Biochemist: A lone tyrosine sits near the tail of our target, the molybdopterin synthase sulfur carrier subunit from Brevundimonas.

The target sequence is: MEIRILFLGELGARFGREHVLESTEVLTVQEVRRRLGDQVEGSAAVLTRPDVRLAVDQTVVPDTALVRPDQEVAVLPIYSGG

The starting minibinder is: MITRFTEGKVMYEVDEYKRKDGKTVFDAIAWYIIPEGEPEPIAVVRRKSKAAAIEQAKKVAKRLLQ

Computed backbone of the complex, before any changes:
Amino acid sequence: MEIRILFLGELGARFGREHVLESTEVLTVQEVRRRLGDQVEGSAAVLTRPDVRLAVDQTVVPDTALVRPDQEVAVLPIYSGG
Amino acid sequence: MITRFTEGKVMYEVDEYKRKDGKTVFDAIAWYIIPEGEPEPIAVVRRKSKAAAIEQAKKVAKRLLQ
């Protein structure tokens, strides 16, 4: 069972767009950040920032939200208004 | 390729890229611009064309802001 990970926008260019976390358990978004930071080189510095938001199945959620193994998590870039 | 534009208080960012399976996708984020605050992401969508991604992101954003 796998959680599909998608880095959106510039994050995808930096870290690769698509990744997978292997899990048979329901995880919190906070735990997803941690595991992804450990798995994807250089991403922990970004993933620990509170202004980097995550979405589960296209819904932006807080860090306390739950992620099931069959869902998709998107990592949103920091707003860059120019 | 990233396209950005603003309509009212919402900035839209659409990222066009090719997936590992060769298919092109368009990921759109709508950001609600809050004066003196952190912008709030209010829509995240994926579609197969730029027009469809923009249309859906606008629809979601307008619904949430009414």

What are the comparisons based on?

Structural biologist: Structures and binding changes alike come from a model's predictions of each variant's interface, not from measurement.

Biochemist: The first trial is Arg46Met, in binder strand 4. The arginine only grazes target Leu6, Gln58 and Glu72. What happens?

Structural biologist: Predicted affinity is about the same, so the start remains our baseline. Methionine rests against target Leu6 and Leu8, a hydrophobic match that apparently adds little.

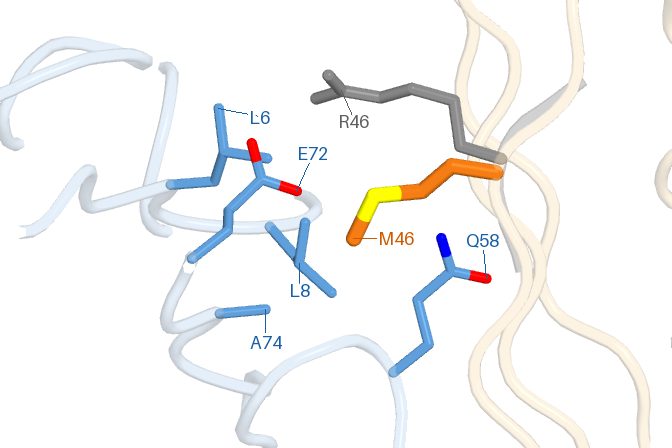
Arg46Met, with the old side chain gray, the new one orange, and target residues including Leu6 and Leu8 blue. These views use one predicted model apiece and draw its polar contacts as dashes; the text follows the consensus of the predictions, so the two can differ.

Biochemist: And Arg46Trp, at that same loosely engaged position?

Structural biologist: Again, binding is expected to hold steady. Tryptophan reaches target Leu6, Gln58 and Ala74 and hydrogen-bonds to Glu72, but binder Arg19 loses its salt bridge to target Glu18, perhaps cancelling the gain.

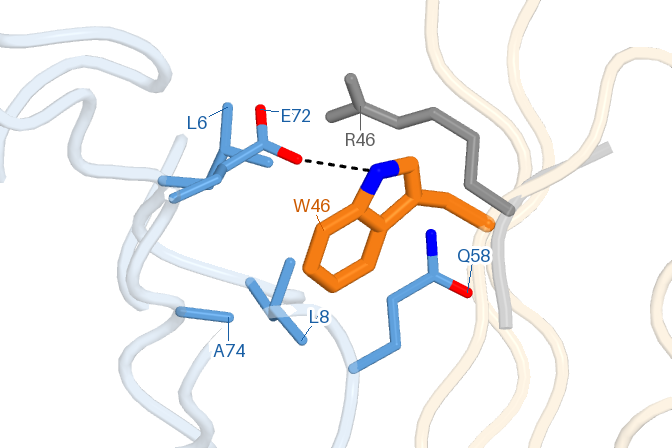
Arg46Trp beside target Leu6, Gln58, Glu72 and Ala74.

Biochemist: What about Met11Lys with Asp15Trp, in strand 2? Met11 touches target Tyr79, while Asp15 bonds to the target's Gly9 backbone and Arg17.

Structural biologist: No real change is predicted, so neither stays. Lys11 adds a hydrogen bond to Tyr79, while Trp15 trades polar bonds for contact with target Gly9 and Glu10, possibly an even exchange.

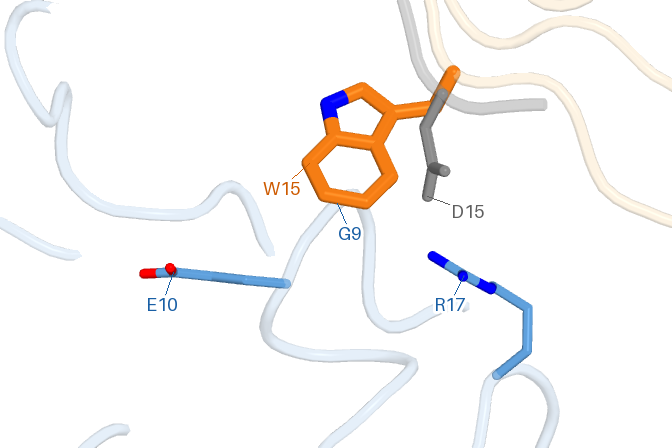
Asp15Trp near target Gly9, Glu10 and Arg17.

Biochemist: Next, Met11Arg comes with Val44Ala. The methionine lies against target Tyr79, and the valine, in strand 4, against target Leu76.

Structural biologist: This is expected to be a far stronger binder and becomes the baseline. Both contacts persist, and binder Ala44 and Ile42 now form backbone hydrogen bonds with the backbones of target Gln58 and Val60, respectively. The smaller alanine may let the strand approach closely, though neither mutation is tested alone.

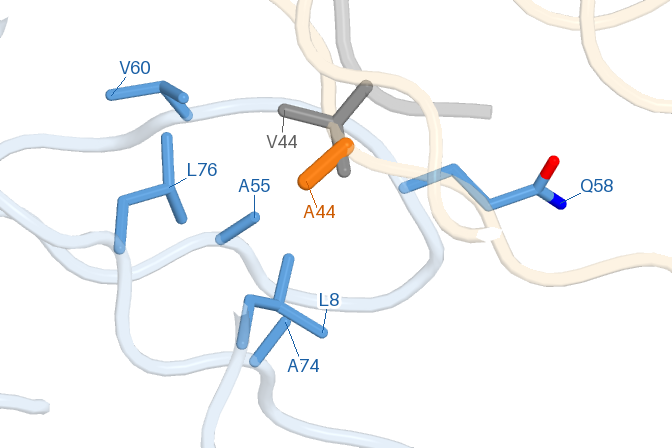
Val44Ala among target Leu8, Gln58, Val60 and Leu76.

Biochemist: How about Pro41Ala with Val60Met? Pro41, in strand 4, contacts target Arg53 and Val60. The binder's own Val60, in its helix, brushes target Gln58 and Thr59.

Structural biologist: The pair is predicted to diminish binding sharply. Ala41 contacts target Arg53 and Leu76, and Met60 hardly engages, but both backbone-to-backbone bonds disappear. Proline's rigidity may help align the strand.

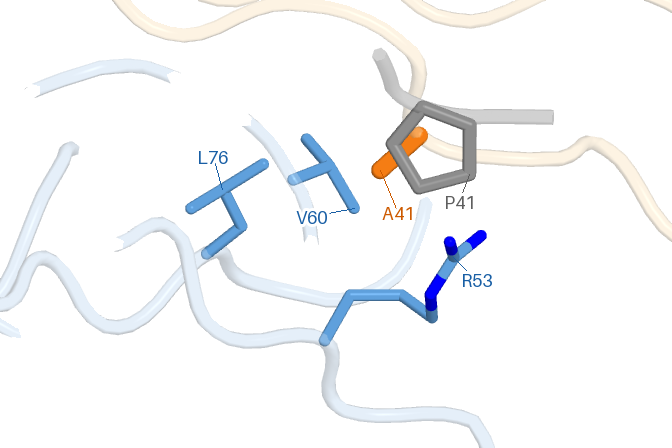
Pro41Ala with target Arg53, Val60 and Leu76.

Biochemist: Then Ala43Arg and Ala44Ile? Ala43 skims target Gln58 and Val60, while Ala44 bonds to Gln58 and touches Leu76.

Structural biologist: They are expected to reduce affinity greatly. Arg43 makes little contact. Ile44 meets target Leu8, Gln58 and Leu76, yet both backbone bonds go, suggesting that bulk props the strand away.

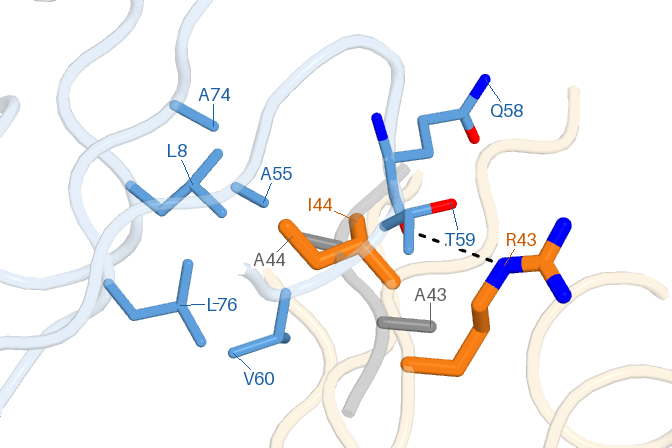
Ala43Arg and Ala44Ile near target Leu8, Gln58, Val60 and Leu76.

Biochemist: Binder Ile42 bonds to target Val60 through its backbone. What does Ile42Asn do?

Structural biologist: A much weaker binder is expected. Asn42 loses that bond and scarcely reaches Val60. Isoleucine favors an extended strand more than asparagine does, so the side chain probably matters by shaping the backbone.

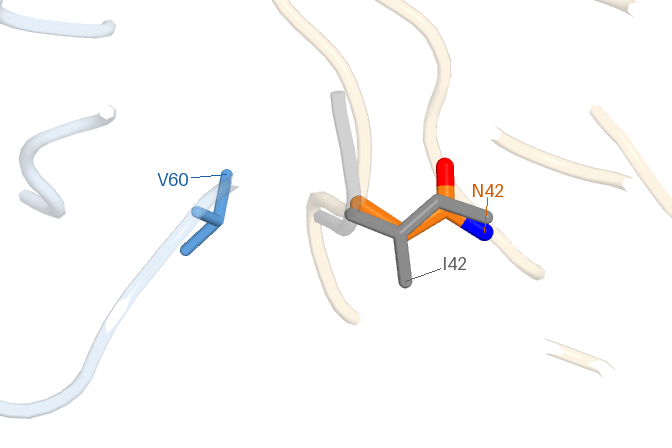
Ile42Asn beside target Val60.

Biochemist: Thr24Pro changes a strand 3 residue that has no consistent target contact. Any effect?

Structural biologist: It is predicted to boost binding and joins the baseline. Proline makes no lasting contact either, but binder Pro41 regains target Leu76, and binder Arg46 hydrogen-bonds to the backbones of target Phe7 and Arg17. Local stiffening might be responsible, indirectly.

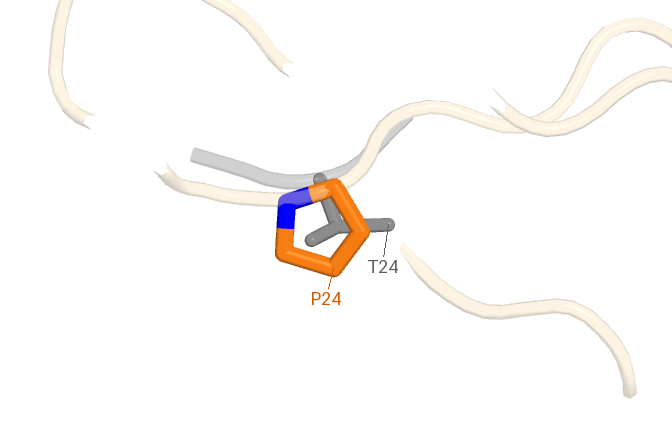
Thr24Pro, with no target residue close enough to draw.

Biochemist: Now take Ala44Met with Arg46Tyr. Ala44 holds target Gln58 and Leu76. Besides those new bonds, Arg46 touches target Leu6 and forms a salt bridge with Glu18.

Structural biologist: This trial is expected to reduce affinity steeply. Met44 spreads over target Leu8, Ala55, Ala74 and Leu76, and Tyr46 bonds to target Gln58 and Glu72. However, the backbone pairing and the arginine's polar network vanish, which likely outweighs the added packing.

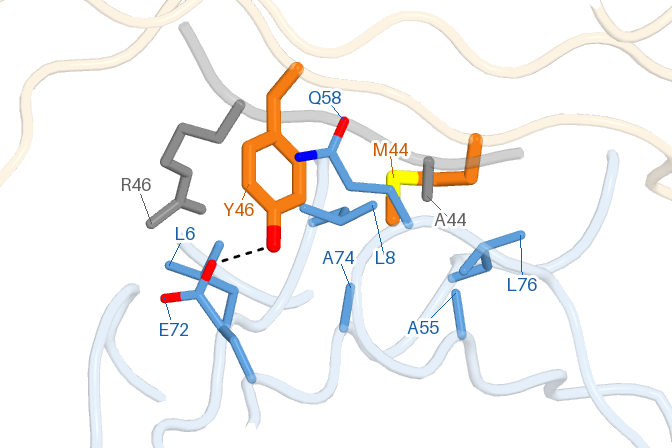
Ala44Met and Arg46Tyr with target Leu6, Leu8, Gln58, Glu72 and Leu76.

Biochemist: What of Glu13Val with Val60Arg? Glu13, in strand 2, grazes the target's tail, and binder Val60 now leans on target Gln58.

Structural biologist: That variant is expected to be a weaker binder. Val13 has no stable partner. Arg60 hydrogen-bonds to Gln58 while binder Gln56 loses its hold there, so it may simply displace a useful neighbor.

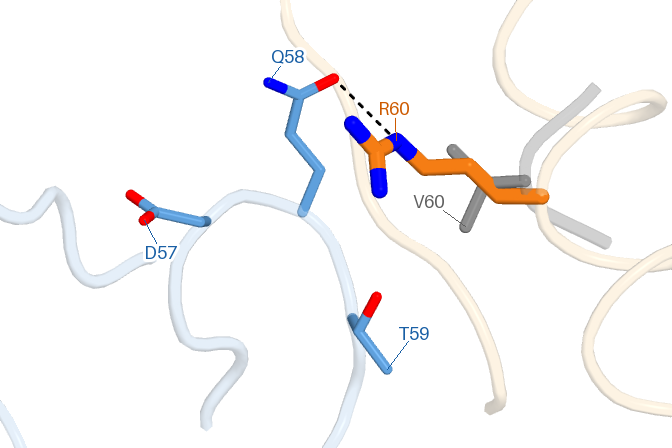
Binder Val60Arg near target Asp57, Gln58 and Thr59.

Biochemist: And Glu55Ala, at a helix position without persistent target contact?

Structural biologist: Predicted binding is essentially unchanged, and the baseline stands. Alanine also stays out of the interface, which probably explains it.

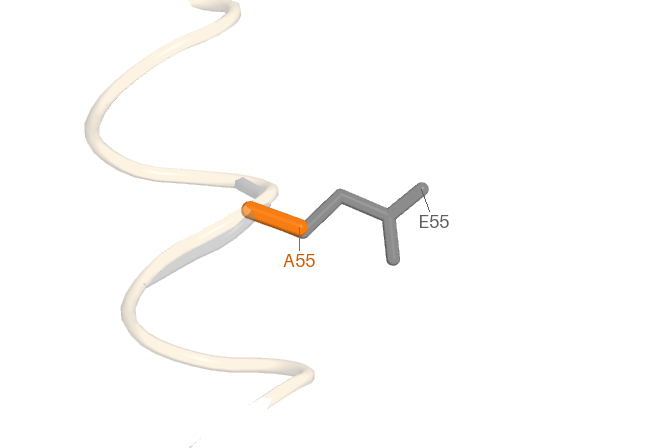
Glu55Ala, with no target residue within drawing distance.

Biochemist: Asp27Glu and Arg46Lys both preserve charge. Asp27, in strand 3, touches target Leu8, and Arg46 has its network with target Phe7, Arg17 and Glu18. How do they fare?

Structural biologist: Together they are predicted to diminish binding greatly. Glu27 gains bonds to target Gly9 and Arg17, but Lys46 loses the network. Lysine probably cannot bridge several acceptors as arginine's guanidinium does, although Glu27 may share the blame.

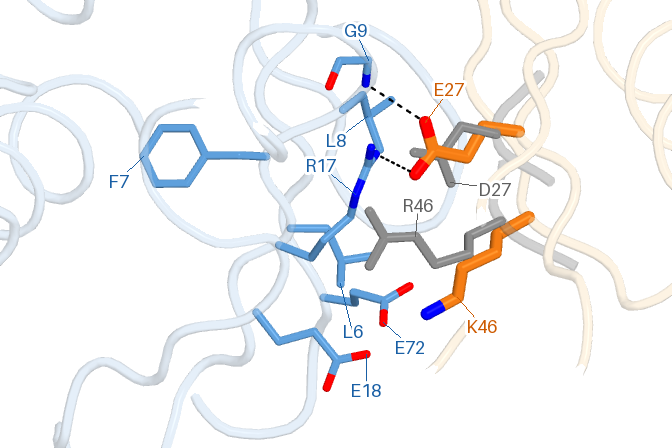
Asp27Glu and Arg46Lys with target Phe7, Leu8, Gly9, Arg17 and Glu18.

Biochemist: Consider Tyr17Trp with Trp31Tyr. Tyr17, in strand 2, lies against target Arg17, and Trp31, in strand 3, against target Tyr79.

Structural biologist: These mutations are expected to enhance affinity, and both enter the baseline. Each new ring keeps the same partner, while binder Arg47 loses a hydrogen bond to target Gln58. The contacts don't explain the improvement.

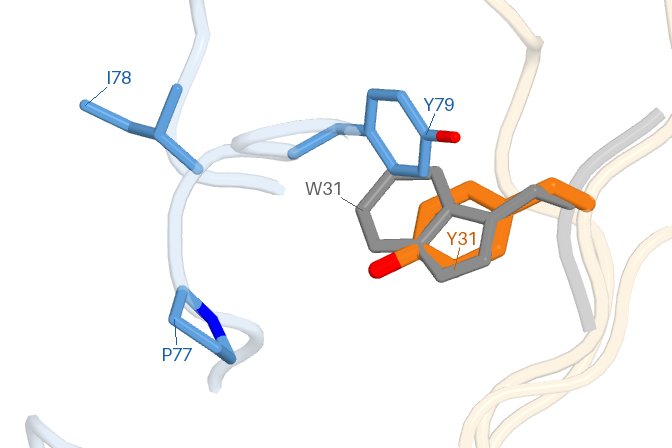
Trp31Tyr beside target Pro77, Ile78 and Tyr79.

Biochemist: What about Pro41Tyr with Ala44Gln? Pro41 sits on target Arg53 and Leu76, and Ala44 still bonds to target Gln58.

Structural biologist: The result is expected to be a far weaker binder. Tyr41 bonds to the backbone of target Pro77 and Gln44 touches target Leu8 and Gln58, but the binder shifts position. Both backbone pairings break, as does binder Glu40's salt bridge with Arg53. Crowding is a plausible cause.

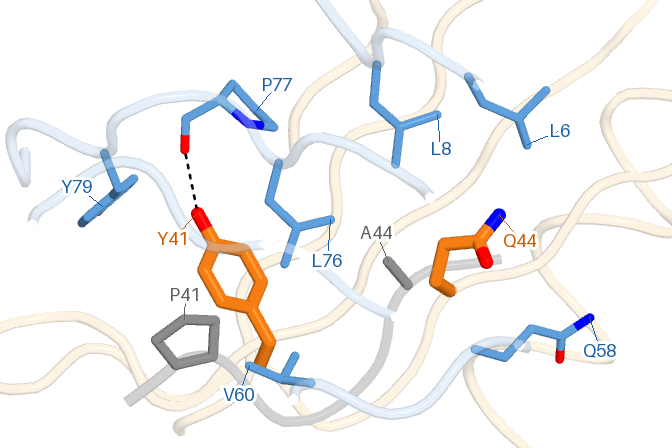
Pro41Tyr and Ala44Gln among target Leu8, Gln58, Val60, Leu76 and Pro77.

Biochemist: And Pro41Asp with Ile42His, replacing that proline and the isoleucine paired with target Val60?

Structural biologist: They are predicted to diminish binding severely. Asp41 contacts target Arg53, Val60 and Leu76, but His42 lacks the backbone bond and binder Glu40 loses its salt bridge. The strand may be distorted, or aspartate may compete for Arg53.

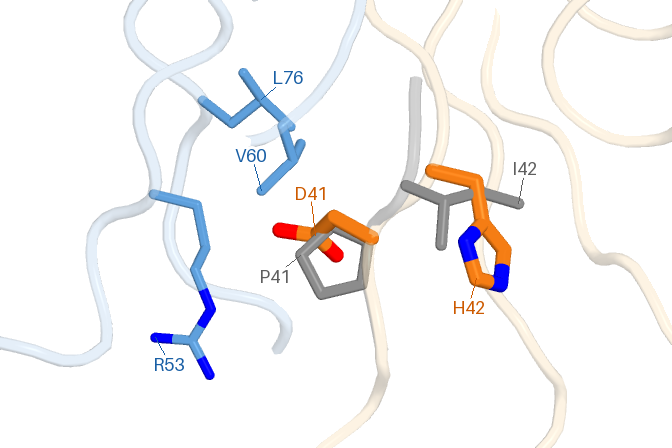
Pro41Asp and Ile42His near target Arg53, Val60 and Leu76.

Biochemist: Asp27Tyr alone changes a residue resting on target Leu8. What follows?

Structural biologist: It is expected to reduce affinity sharply. Tyrosine keeps Leu8 and adds target Ala74 and Glu72, but binder Ile29, Ala44 and Arg46 lose contacts with target Pro77, Leu76 and Phe7, respectively. The large ring seems to unsettle its neighbors.

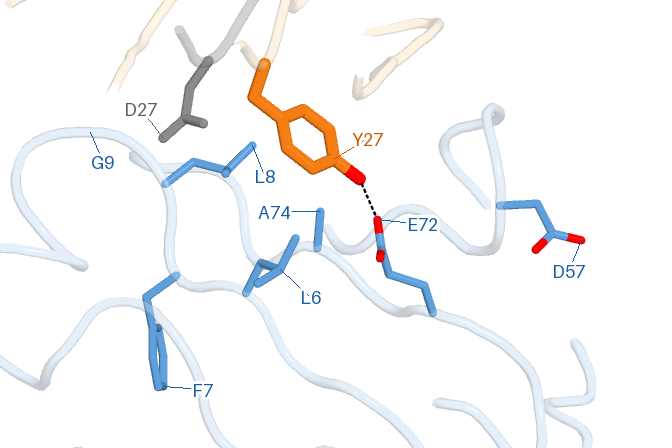
Asp27Tyr with target Phe7, Leu8, Glu72 and Ala74.

Biochemist: Which design comes out best overall?

Structural biologist: The one carrying Met11Arg, Val44Ala, Thr24Pro, Tyr17Trp and Trp31Tyr, which is expected to be a far stronger binder than the start.

Its sequence is: MITRFTEGKVRYEVDEWKRKDGKPVFDAIAYYIIPEGEPEPIAAVRRKSKAAAIEQAKKVAKRLLQ

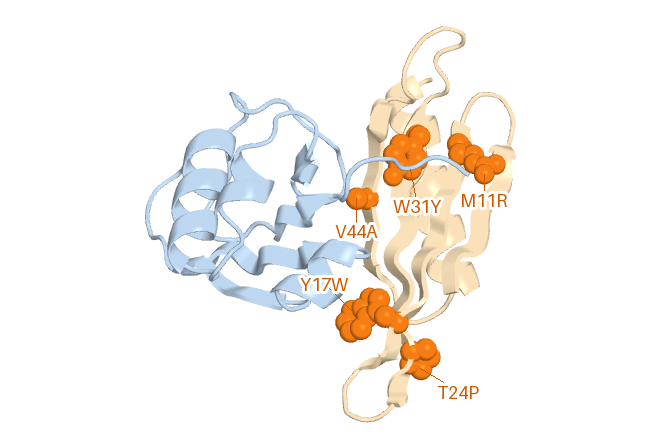
The final complex, with the target pale blue, the binder pale orange and side chains that differ from the start as orange spheres.

Biochemist: So what does this target want from a binder?

Structural biologist: The predictions favor a strand lying close enough to pair with the backbone of target Gln58 and Val60. On the binder, that suggests strand-forming isoleucine at 42, small alanine at 44 and proline at 41, though the last two only change alongside other mutations.

Around that strand, they favor binder Arg46 bonding to target Phe7, Arg17 and Glu18, a position that seems indifferent until this network forms. Binder Glu40 complements target Arg53, and binder Gln56 and Val60 support target Gln58. Hydrophobic binder Ile29 covers target Leu8, Leu76 and Pro77, while aromatics at binder positions 17 and 31 meet target Arg17 and Tyr79. Proline at 24 appears to help from outside the interface.

The predictions argue against bulk at binder positions 27 and 44, polar replacements at 42, and extra side-chain contacts that cost the backbone pairing.